Client: My target is a DUF2493 domain-containing protein from Pseudomonadota, possibly just one domain of it: MPVRIIVCGGRDYADRARVFEVLDKVHALRVIAEVIQGDAPGADSLAKEWAKARGIKHTDCPADLKSLGRRAGPVRNRYMLTLKPDGVVAFSGGRGTLDMCRAAQEAGVPVYRP

The starting binder is a nanobody: QGQLVESGGGLVQPGGSLRLSCADAGSIFGDYIMAWYRQAPGKERELVARIDFLGHAKYADFVKGRFTISRDNAKSTLYLQMNSLKPEDTAMYYCARQPLFSREEDAYWGQGTRVTVSA

Computed backbone of the complex, before any changes:
Amino acid sequence: MPVRIIVCGGRDYADRARVFEVLDKVHALRVIAEVIQGDAPGADSLAKEWAKARGIKHTDCPADLKSLGRRAGPVRNRYMLTLKPDGVVAFSGGRGTLDMCRAAQEAGVPVYRP
Amino acid sequence: QGQLVESGGGLVQPGGSLRLSCADAGSIFGDYIMAWYRQAPGKERELVARIDFLGHAKYADFVKGRFTISRDNAKSTLYLQMNSLKPEDTAMYYCARQPLFSREEDAYWGQGTRVTVSA
């Protein structure tokens, strides 16, 4: 069965080659049907770039900073989980990435941390 | 699919070394995320090290460079090289394998191998 995955990581994550290596291998093992990401700089943008380069559907879930302030990230992360993803790929990151991983664990969504 | 069989445990003095092995006969070993866990008497099972299908390893903080996880996909075998062993490393050591994006409760566990570090 093809999988729908959330990809997250730091806003300063810049290792494009690493993102492509990991997502290519995940795709080979589980056939990725859709990449869901938070549309932030860094890991999110690289995952979106990967999806575009491979002709794979991407879904952007930006945080609503104007309406929600510092709660925008955590709220957006939980919204992404309502899309019923099969897993999370979490590249290196800060508090936002740790929140995404915690939320996924609470929702029973497996997390792979490359 | 095959069972995970750990070996290489034993009694060792502080500062000593052991190499644990985990054999996985009859499976597509290379597609799994593999891990070592440990459980001391009266304590919860805890992650020691994890190695993914690309060979990238992550370690628990208490390892502090003393242990090395590795895998040999041709032999379907996982290893844990344990150096500079301390009495607090005394535990039952378990091998685990997990397919990508399976739930943690769906991991396969071995029966374990005992490591005792004492004078």
């Amino acid at each position: 069965m093809p999988v729908r995955i959330i990809v997250c990581g730091g806003r300063d994550y810049a290792d494009r080659a690493r993102v492509f290596e990991v997502l290519d291998k995940v795709h080979a093992l589980r056939v990725i049907a859709e990449v869901i990401q938070g549309d932030a700089p860094g890991a999110d943008s690289l995952a979106k770039e990967w999806a575009k380069a491979r002709g794979i559907k991407h879904t952007d879930c930006p945080a609503d900073l104007k309406s929600l302030g510092r709660r925008a990230g955590p709220v957006r992360n939980r919204y992404m989980l309502t899309l019923k993803p099969d897993g999370v790929v979490a590249f290196s990151g800060g508090r936002g990435t740790l929140d995404m991983c915690r939320a996924a664990q609470e929702a029973g969504v497996p997390v792979y941390r490359p | 699919q095959g069972q995970l069989v750990e070996s290489g445990g034993g009694l060792v003095q502080p500062g000593g070394s052991l190499r644990l092995s985990c054999a996985d006969a009859g499976s597509i070993f290379g597609d799994y995320i593999m891990a070592w866990y440990r459980q001391a008497p009266g304590k919860e099972r805890e992650l020691v090290a994890r190695i993914d299908f690309l060979g990238h390893a992550k370690y628990a903080d208490f390892v502090k460079g003393r242990f090395t996880i590795s895998r040999d996909n041709a032999k379907s075998t996982l290893y844990l090289q344990m150096n500079s062993l301390k009495p607090e490393d005394t535990a039952m050591y378990y091998c685990a394998r997990q397919p990508l994006f399976s739930r943690e409760e769906d991991a396969y566990w071995g029966q374990g191998t005992r490591v005792t570090v004492s004078a």

Where do they meet?

Consultant: The target's site combines helical residues between Arg18 and Leu29, strand residues such as Ile5, Gly87 and Val89, and a loop from Gly108 to Pro114. On the binder, numbered sequentially rather than by an antibody convention, CDR1 contributes Asp31 and Ile33, CDR2 contributes Asp52, Phe53, Leu54, His56 and Lys58, and CDR3 contributes Leu100 and Phe101. Every structure and every shift in binding here is computed, not measured. Each mutant of the binder is compared with its parent, the best design up to that point.

Client: Does Leu54Asp/Lys58Leu improve, impair or maintain binding?

Consultant: It likely impairs it severely. In the parent, Leu54 rests against the target's Glu21, Val22 and Lys25, while Lys58 lies along Arg113 and hydrogen-bonds to the Pro114 backbone. The mutant has no reliable predicted placement. Aspartate may be repelled by Glu21, and a leucine side chain cannot make that hydrogen bond, but the two effects cannot be separated.

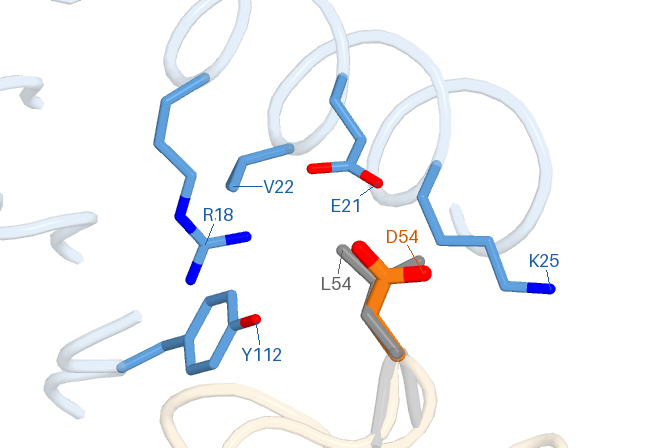
Leu54Asp is overlaid on the parent's pose near target Arg18, Glu21, Val22, Lys25 and Tyr112, with the old side chain gray, the new one orange and target residues blue. These views use one predicted model apiece and draw its polar contacts as dashes; the discussion ignores those that don't recur across predictions.

Client: Which way does affinity move with Phe53Tyr/Phe101Val?

Consultant: Sharply downward, by prediction. Phe53 contacts the target's Lys25, Leu29 and Tyr112, and Phe101 sits among its Ile5, Val26, Gly87 and Val89. With both changed, no dependable complex emerges. Valine may underfill that nonpolar patch, or the added hydroxyl at 53 may fit poorly.

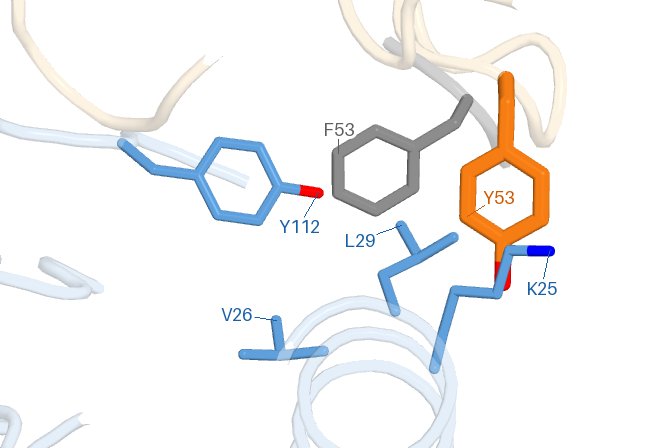
Phe53Tyr is overlaid on the parent's pose beside target Lys25, Val26, Leu29 and Tyr112.

Client: Phe101Val/Arg103Val binds better than the parent: agree or disagree?

Consultant: Disagree; it is predicted to bind far worse. The ring at 101 goes again, along with an arginine that only grazes the target's Gly108 and Pro110, and the binder's position becomes uncertain. Phe101Val is the natural suspect, being common to two poor mutants, though neither isolates it.

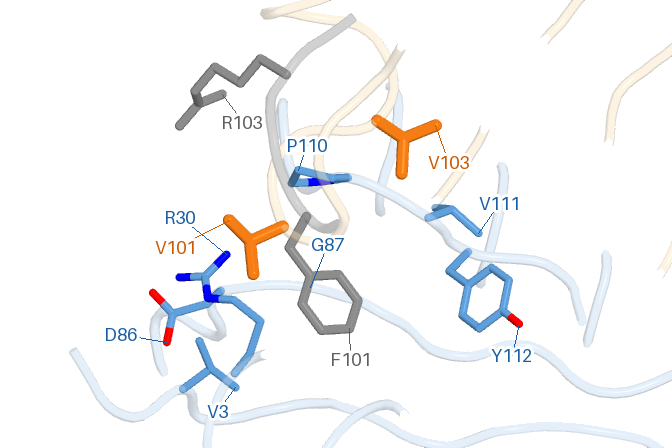
Phe101Val/Arg103Val is overlaid on the parent's pose among target residues including Arg30, Gly87, Pro110 and Tyr112.

Client: What happens to binding with Asp31Val?

Consultant: Predicted binding drops steeply. Asp31 leans on the target's Leu29, so a hydrophobic replacement might seem suitable, yet the mutant cannot be placed with confidence. That contact does not explain the loss; perhaps the charge matters, or the branched valine disturbs CDR1.

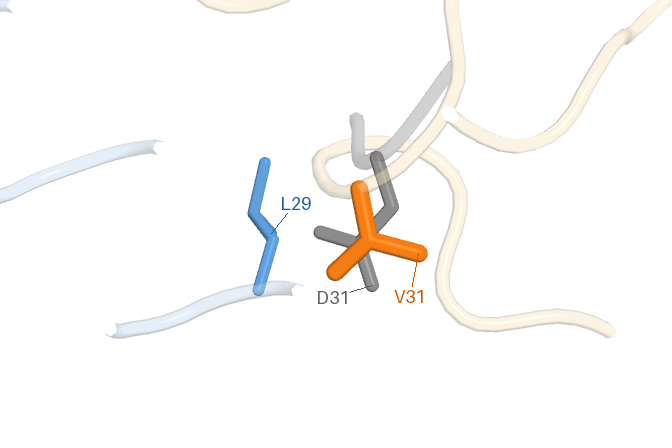
Asp31Val is shown beside target Leu29.

Client: What is your estimate for Ser102Gly/Arg103Ser: better, worse or unchanged?

Consultant: Likely much worse. Both original residues brush the target's Pro110, and Arg103 also its Gly108, while the mutant has no trustworthy pose. Such light contacts explain little. Glycine might loosen CDR3 right beside Phe101, but that is an inference from a paired change.

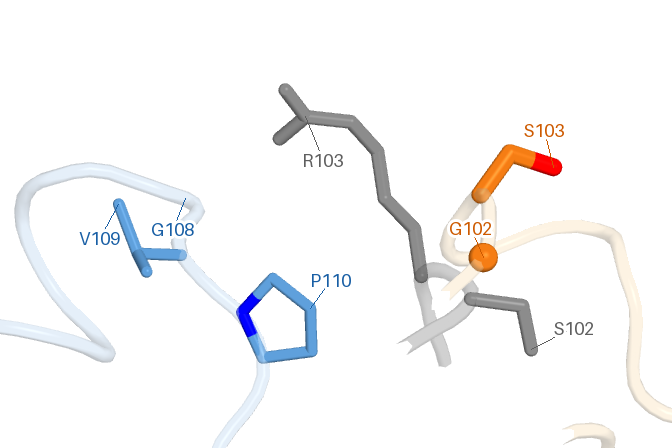
Ser102Gly/Arg103Ser is shown with target Gly108, Val109 and Pro110.

Client: In which direction does Phe53Thr take affinity?

Consultant: Downward, in the prediction. The parent's ring bridges the target's helix, at Lys25 and Leu29, and its loop, at Tyr112. Threonine is probably too short to span them, although its own contacts are too uncertain to describe.

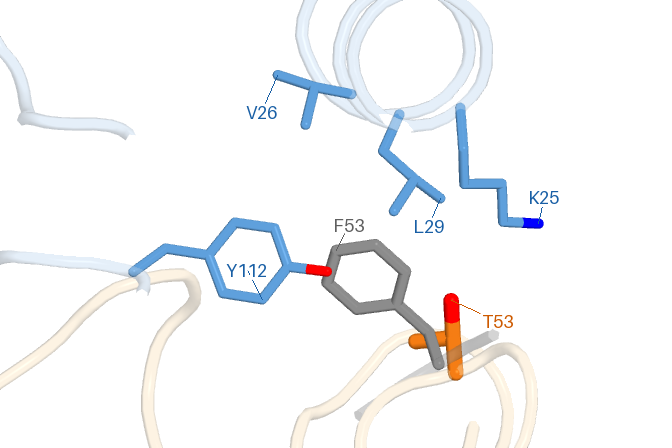
Phe53Thr is overlaid on the parent's pose near target Lys25, Val26, Leu29 and Tyr112.

Client: Suppose I claim Ile33Val beats the parent. Do you agree?

Consultant: No, its computed binding is far weaker. Ile33 presses against the target's Tyr112, which the binder's Asp52 also touches and hydrogen-bonds to. Valine is just one carbon smaller, yet no convincing bound arrangement remains. The fit around that tyrosine may have little tolerance for gaps.

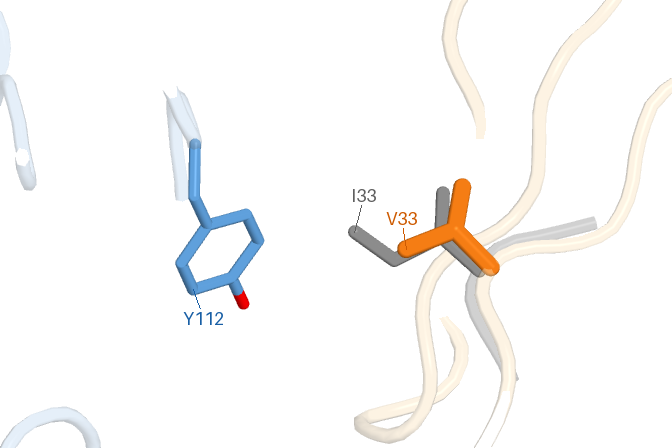
Ile33Val is shown next to target Tyr112.

Client: If Leu100Tyr goes in, what happens?

Consultant: Binding is expected to decrease greatly. Leu100 nestles against the target's Val26 and Tyr112, and its backbone hydrogen-bonds to Arg30. The mutant lacks a settled pose. Tyrosine has the same backbone, so its larger, more polar side chain plausibly fails to fit.

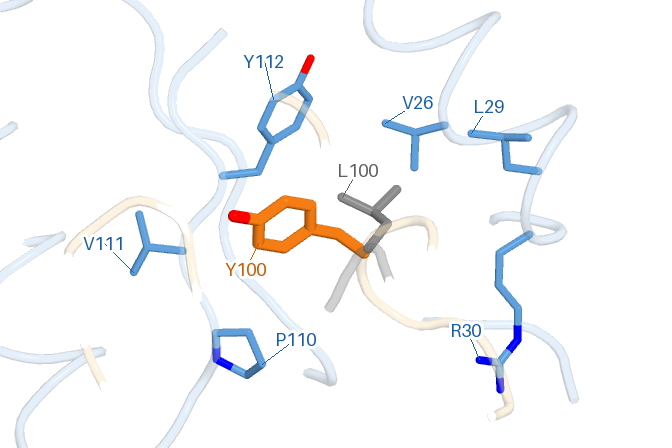
Leu100Tyr is shown among target residues including Val26, Leu29, Arg30 and Tyr112.

Client: Would Phe53Asn help binding, harm it or leave it alone?

Consultant: It likely harms it badly. The ring's contacts with target Lys25, Leu29 and Tyr112 give way to an ill-defined complex. A small polar amide seems a poor partner for a leucine, an aromatic ring and the hydrocarbon stem of a lysine.

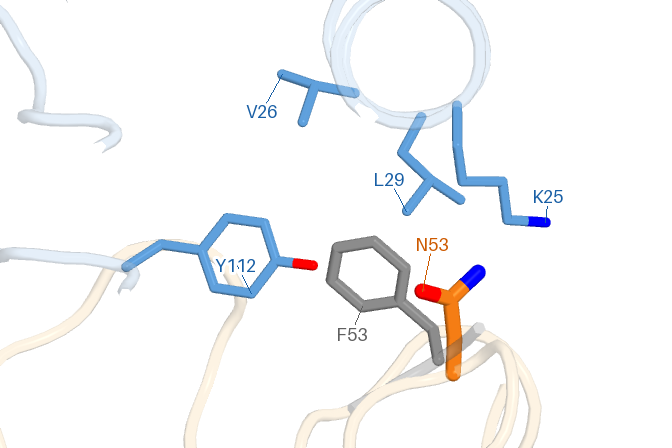
Phe53Asn is overlaid on the parent's pose with target Lys25, Val26, Leu29 and Tyr112.

Client: And where does affinity go with Phe53Ile?

Consultant: Down, as modelled. Isoleucine still reaches the target's Lys25, Leu29 and Tyr112. Elsewhere, the binder's Lys58 trades its packing against target Arg113 for a hydrogen bond to that residue's backbone. Keeping the same neighbors is apparently not enough; a broad, flat ring probably covers them better. The starting design remains the parent.

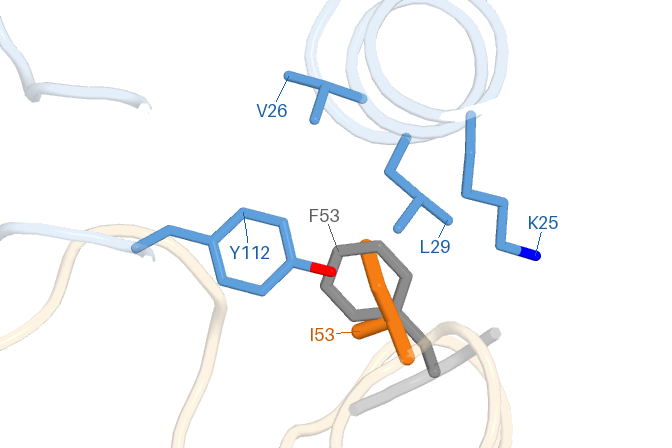
Phe53Ile is shown with target Lys25, Val26, Leu29 and Tyr112.

Client: Agree or disagree: Arg103Phe is a better binder than the parent?

Consultant: Agree, it is predicted to bind better. Where arginine only skims the target's Gly108 and Pro110, phenylalanine lies against Gly108, Val109 and Pro110. The binder's Phe101 also picks up a contact with target Tyr112. This uncharged stretch of loop seems to suit a ring, and proline often pairs well with aromatic faces. The mutant becomes the parent.

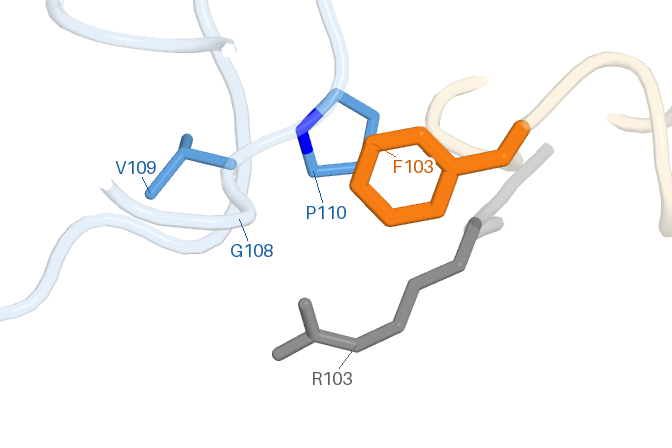
Arg103Phe is shown beside target Gly108, Val109 and Pro110.

Client: What does adding His56Ser/Ser102Thr do?

Consultant: Computed binding increases. His56 touches and hydrogen-bonds to the target's Arg18, whereas Ser56 makes only glancing contact with Arg18 and Pro114. Thr102, like the serine before it, hardly meets target Pro110. The contacts do not explain the gain, and neither change can take the credit alone. Both carry forward with Arg103Phe.

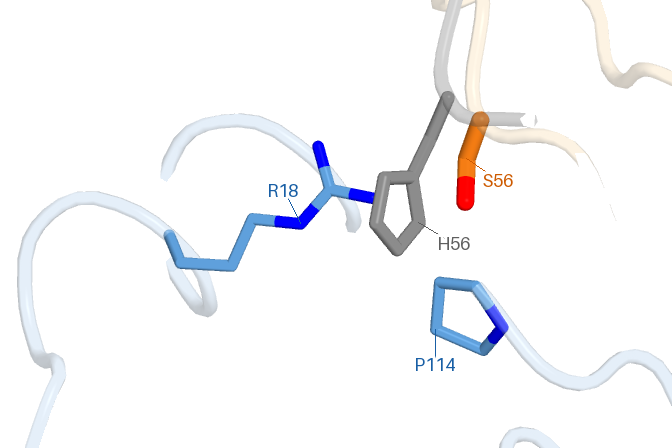
His56Ser is shown with target Arg18 and Pro114.

Client: Estimate whether Phe101Tyr strengthens, weakens or preserves binding.

Consultant: It likely weakens it drastically. Phe101 occupies the patch formed by the target's Ile5, Val26, Gly87 and Val89, and one added hydroxyl leaves the binder without a credible placement. Presumably there is no room for that group, or no hydrogen-bond partner to repay its burial.

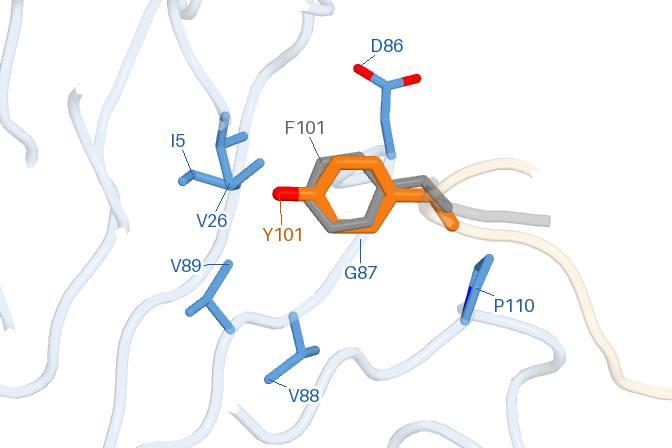
Phe101Tyr is shown among target residues including Ile5, Val26, Gly87 and Val89.

Client: Which way does Asp31Thr/Tyr32Ser shift affinity?

Consultant: Far downward, by prediction. In this parent, Asp31 forms a salt bridge with the target's Lys25 as well as touching Leu29. Thr31 keeps the Leu29 contact but loses the bridge. Position 32 has no consistent target contact either way. A useful charge at 31 would also fit the Asp31Val result, although losing Tyr32 could alter the loop's shape.

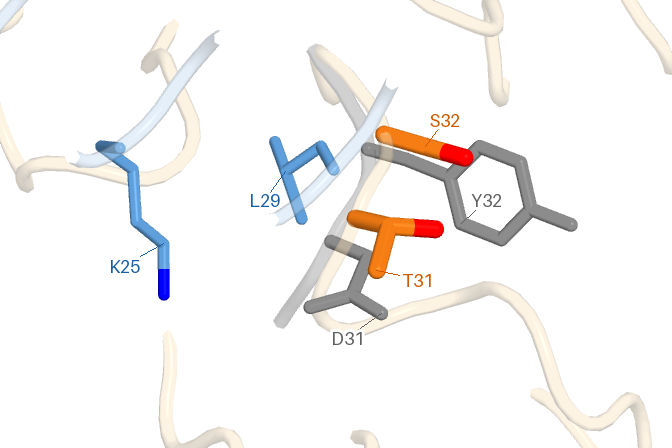
Asp31Thr/Tyr32Ser is shown with target Lys25 and Leu29.

Client: Would you agree that Ile28Asp outdoes the parent?

Consultant: Yes, its modelled binding is better. Neither isoleucine nor aspartate at this CDR1 position keeps any contact with the target, so the interface offers no direct explanation. An effect on loop conformation or overall charge is possible. The change joins the parent.

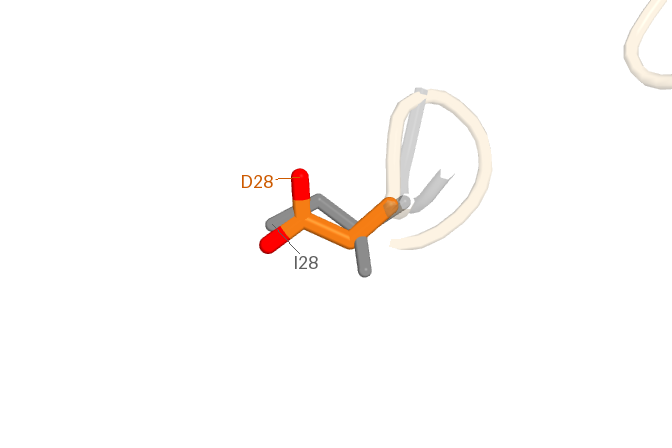
Ile28Asp is shown with no target residue near enough to draw.

Client: What becomes of binding with Phe53Asp?

Consultant: It is predicted to fall heavily. The ring against target Lys25, Leu29 and Tyr112 is gone, and no reliable pose is found. Although Lys25 offers an opposite charge, burying a short carboxylate here probably costs more than it returns, in keeping with the asparagine result.

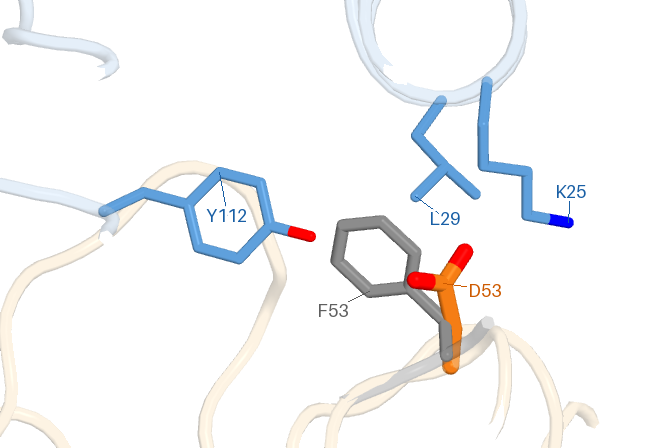
Phe53Asp is overlaid on the parent's pose beside target Lys25, Leu29 and Tyr112.

Client: Which design comes out best overall?

Consultant: Ile28Asp/His56Ser/Ser102Thr/Arg103Phe, which has a confidently modelled interface and is predicted to bind far better than the start. Its sequence is: QGQLVESGGGLVQPGGSLRLSCADAGSDFGDYIMAWYRQAPGKERELVARIDFLGSAKYADFVKGRFTISRDNAKSTLYLQMNSLKPEDTAMYYCARQPLFTFEEDAYWGQGTRVTVSA

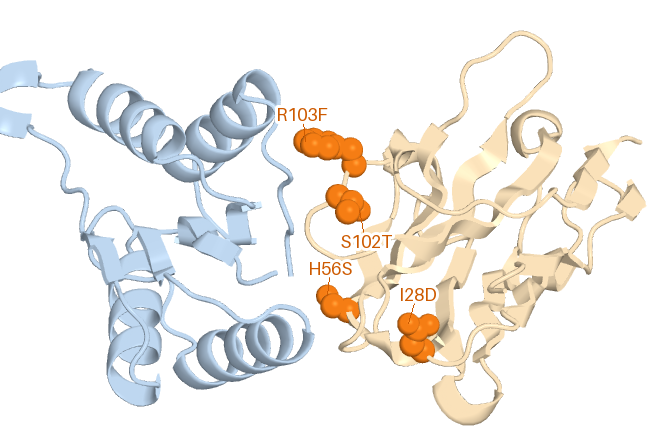
The final complex has the target in pale blue, the binder in pale orange and the side chains that differ from the start as orange spheres.

Client: So what does this target want from a binder?

Consultant: The predictions favor a closely fitted hydrophobic center. That means phenylalanine at binder position 53 between the target's helix and Tyr112, leucine at 100 against Val26 and Tyr112, isoleucine at 33 on that same tyrosine, and phenylalanine at 101 on the nonpolar patch around Ile5 and Val89. Another phenylalanine at 103 extends the packing onto the target's Gly108 to Pro110.

Around that center, they favor aspartate at 31 near target Lys25, and keeping Leu54 and Lys58, which are only changed together. The best design also has hydrogen bonds from Asp52 to target Tyr112 and from Arg50 to the target's Arg113 backbone, though no mutant probes them. Asp28 and the Ser56/Thr102 pair are favored for unclear reasons, and the His56 bond to target Arg18 appears dispensable.

They disfavor smaller or polar side chains at 53, trimming Ile33, and tyrosine at 100 or 101. At the center of this site, even one carbon fewer or one hydroxyl more can carry a large predicted cost.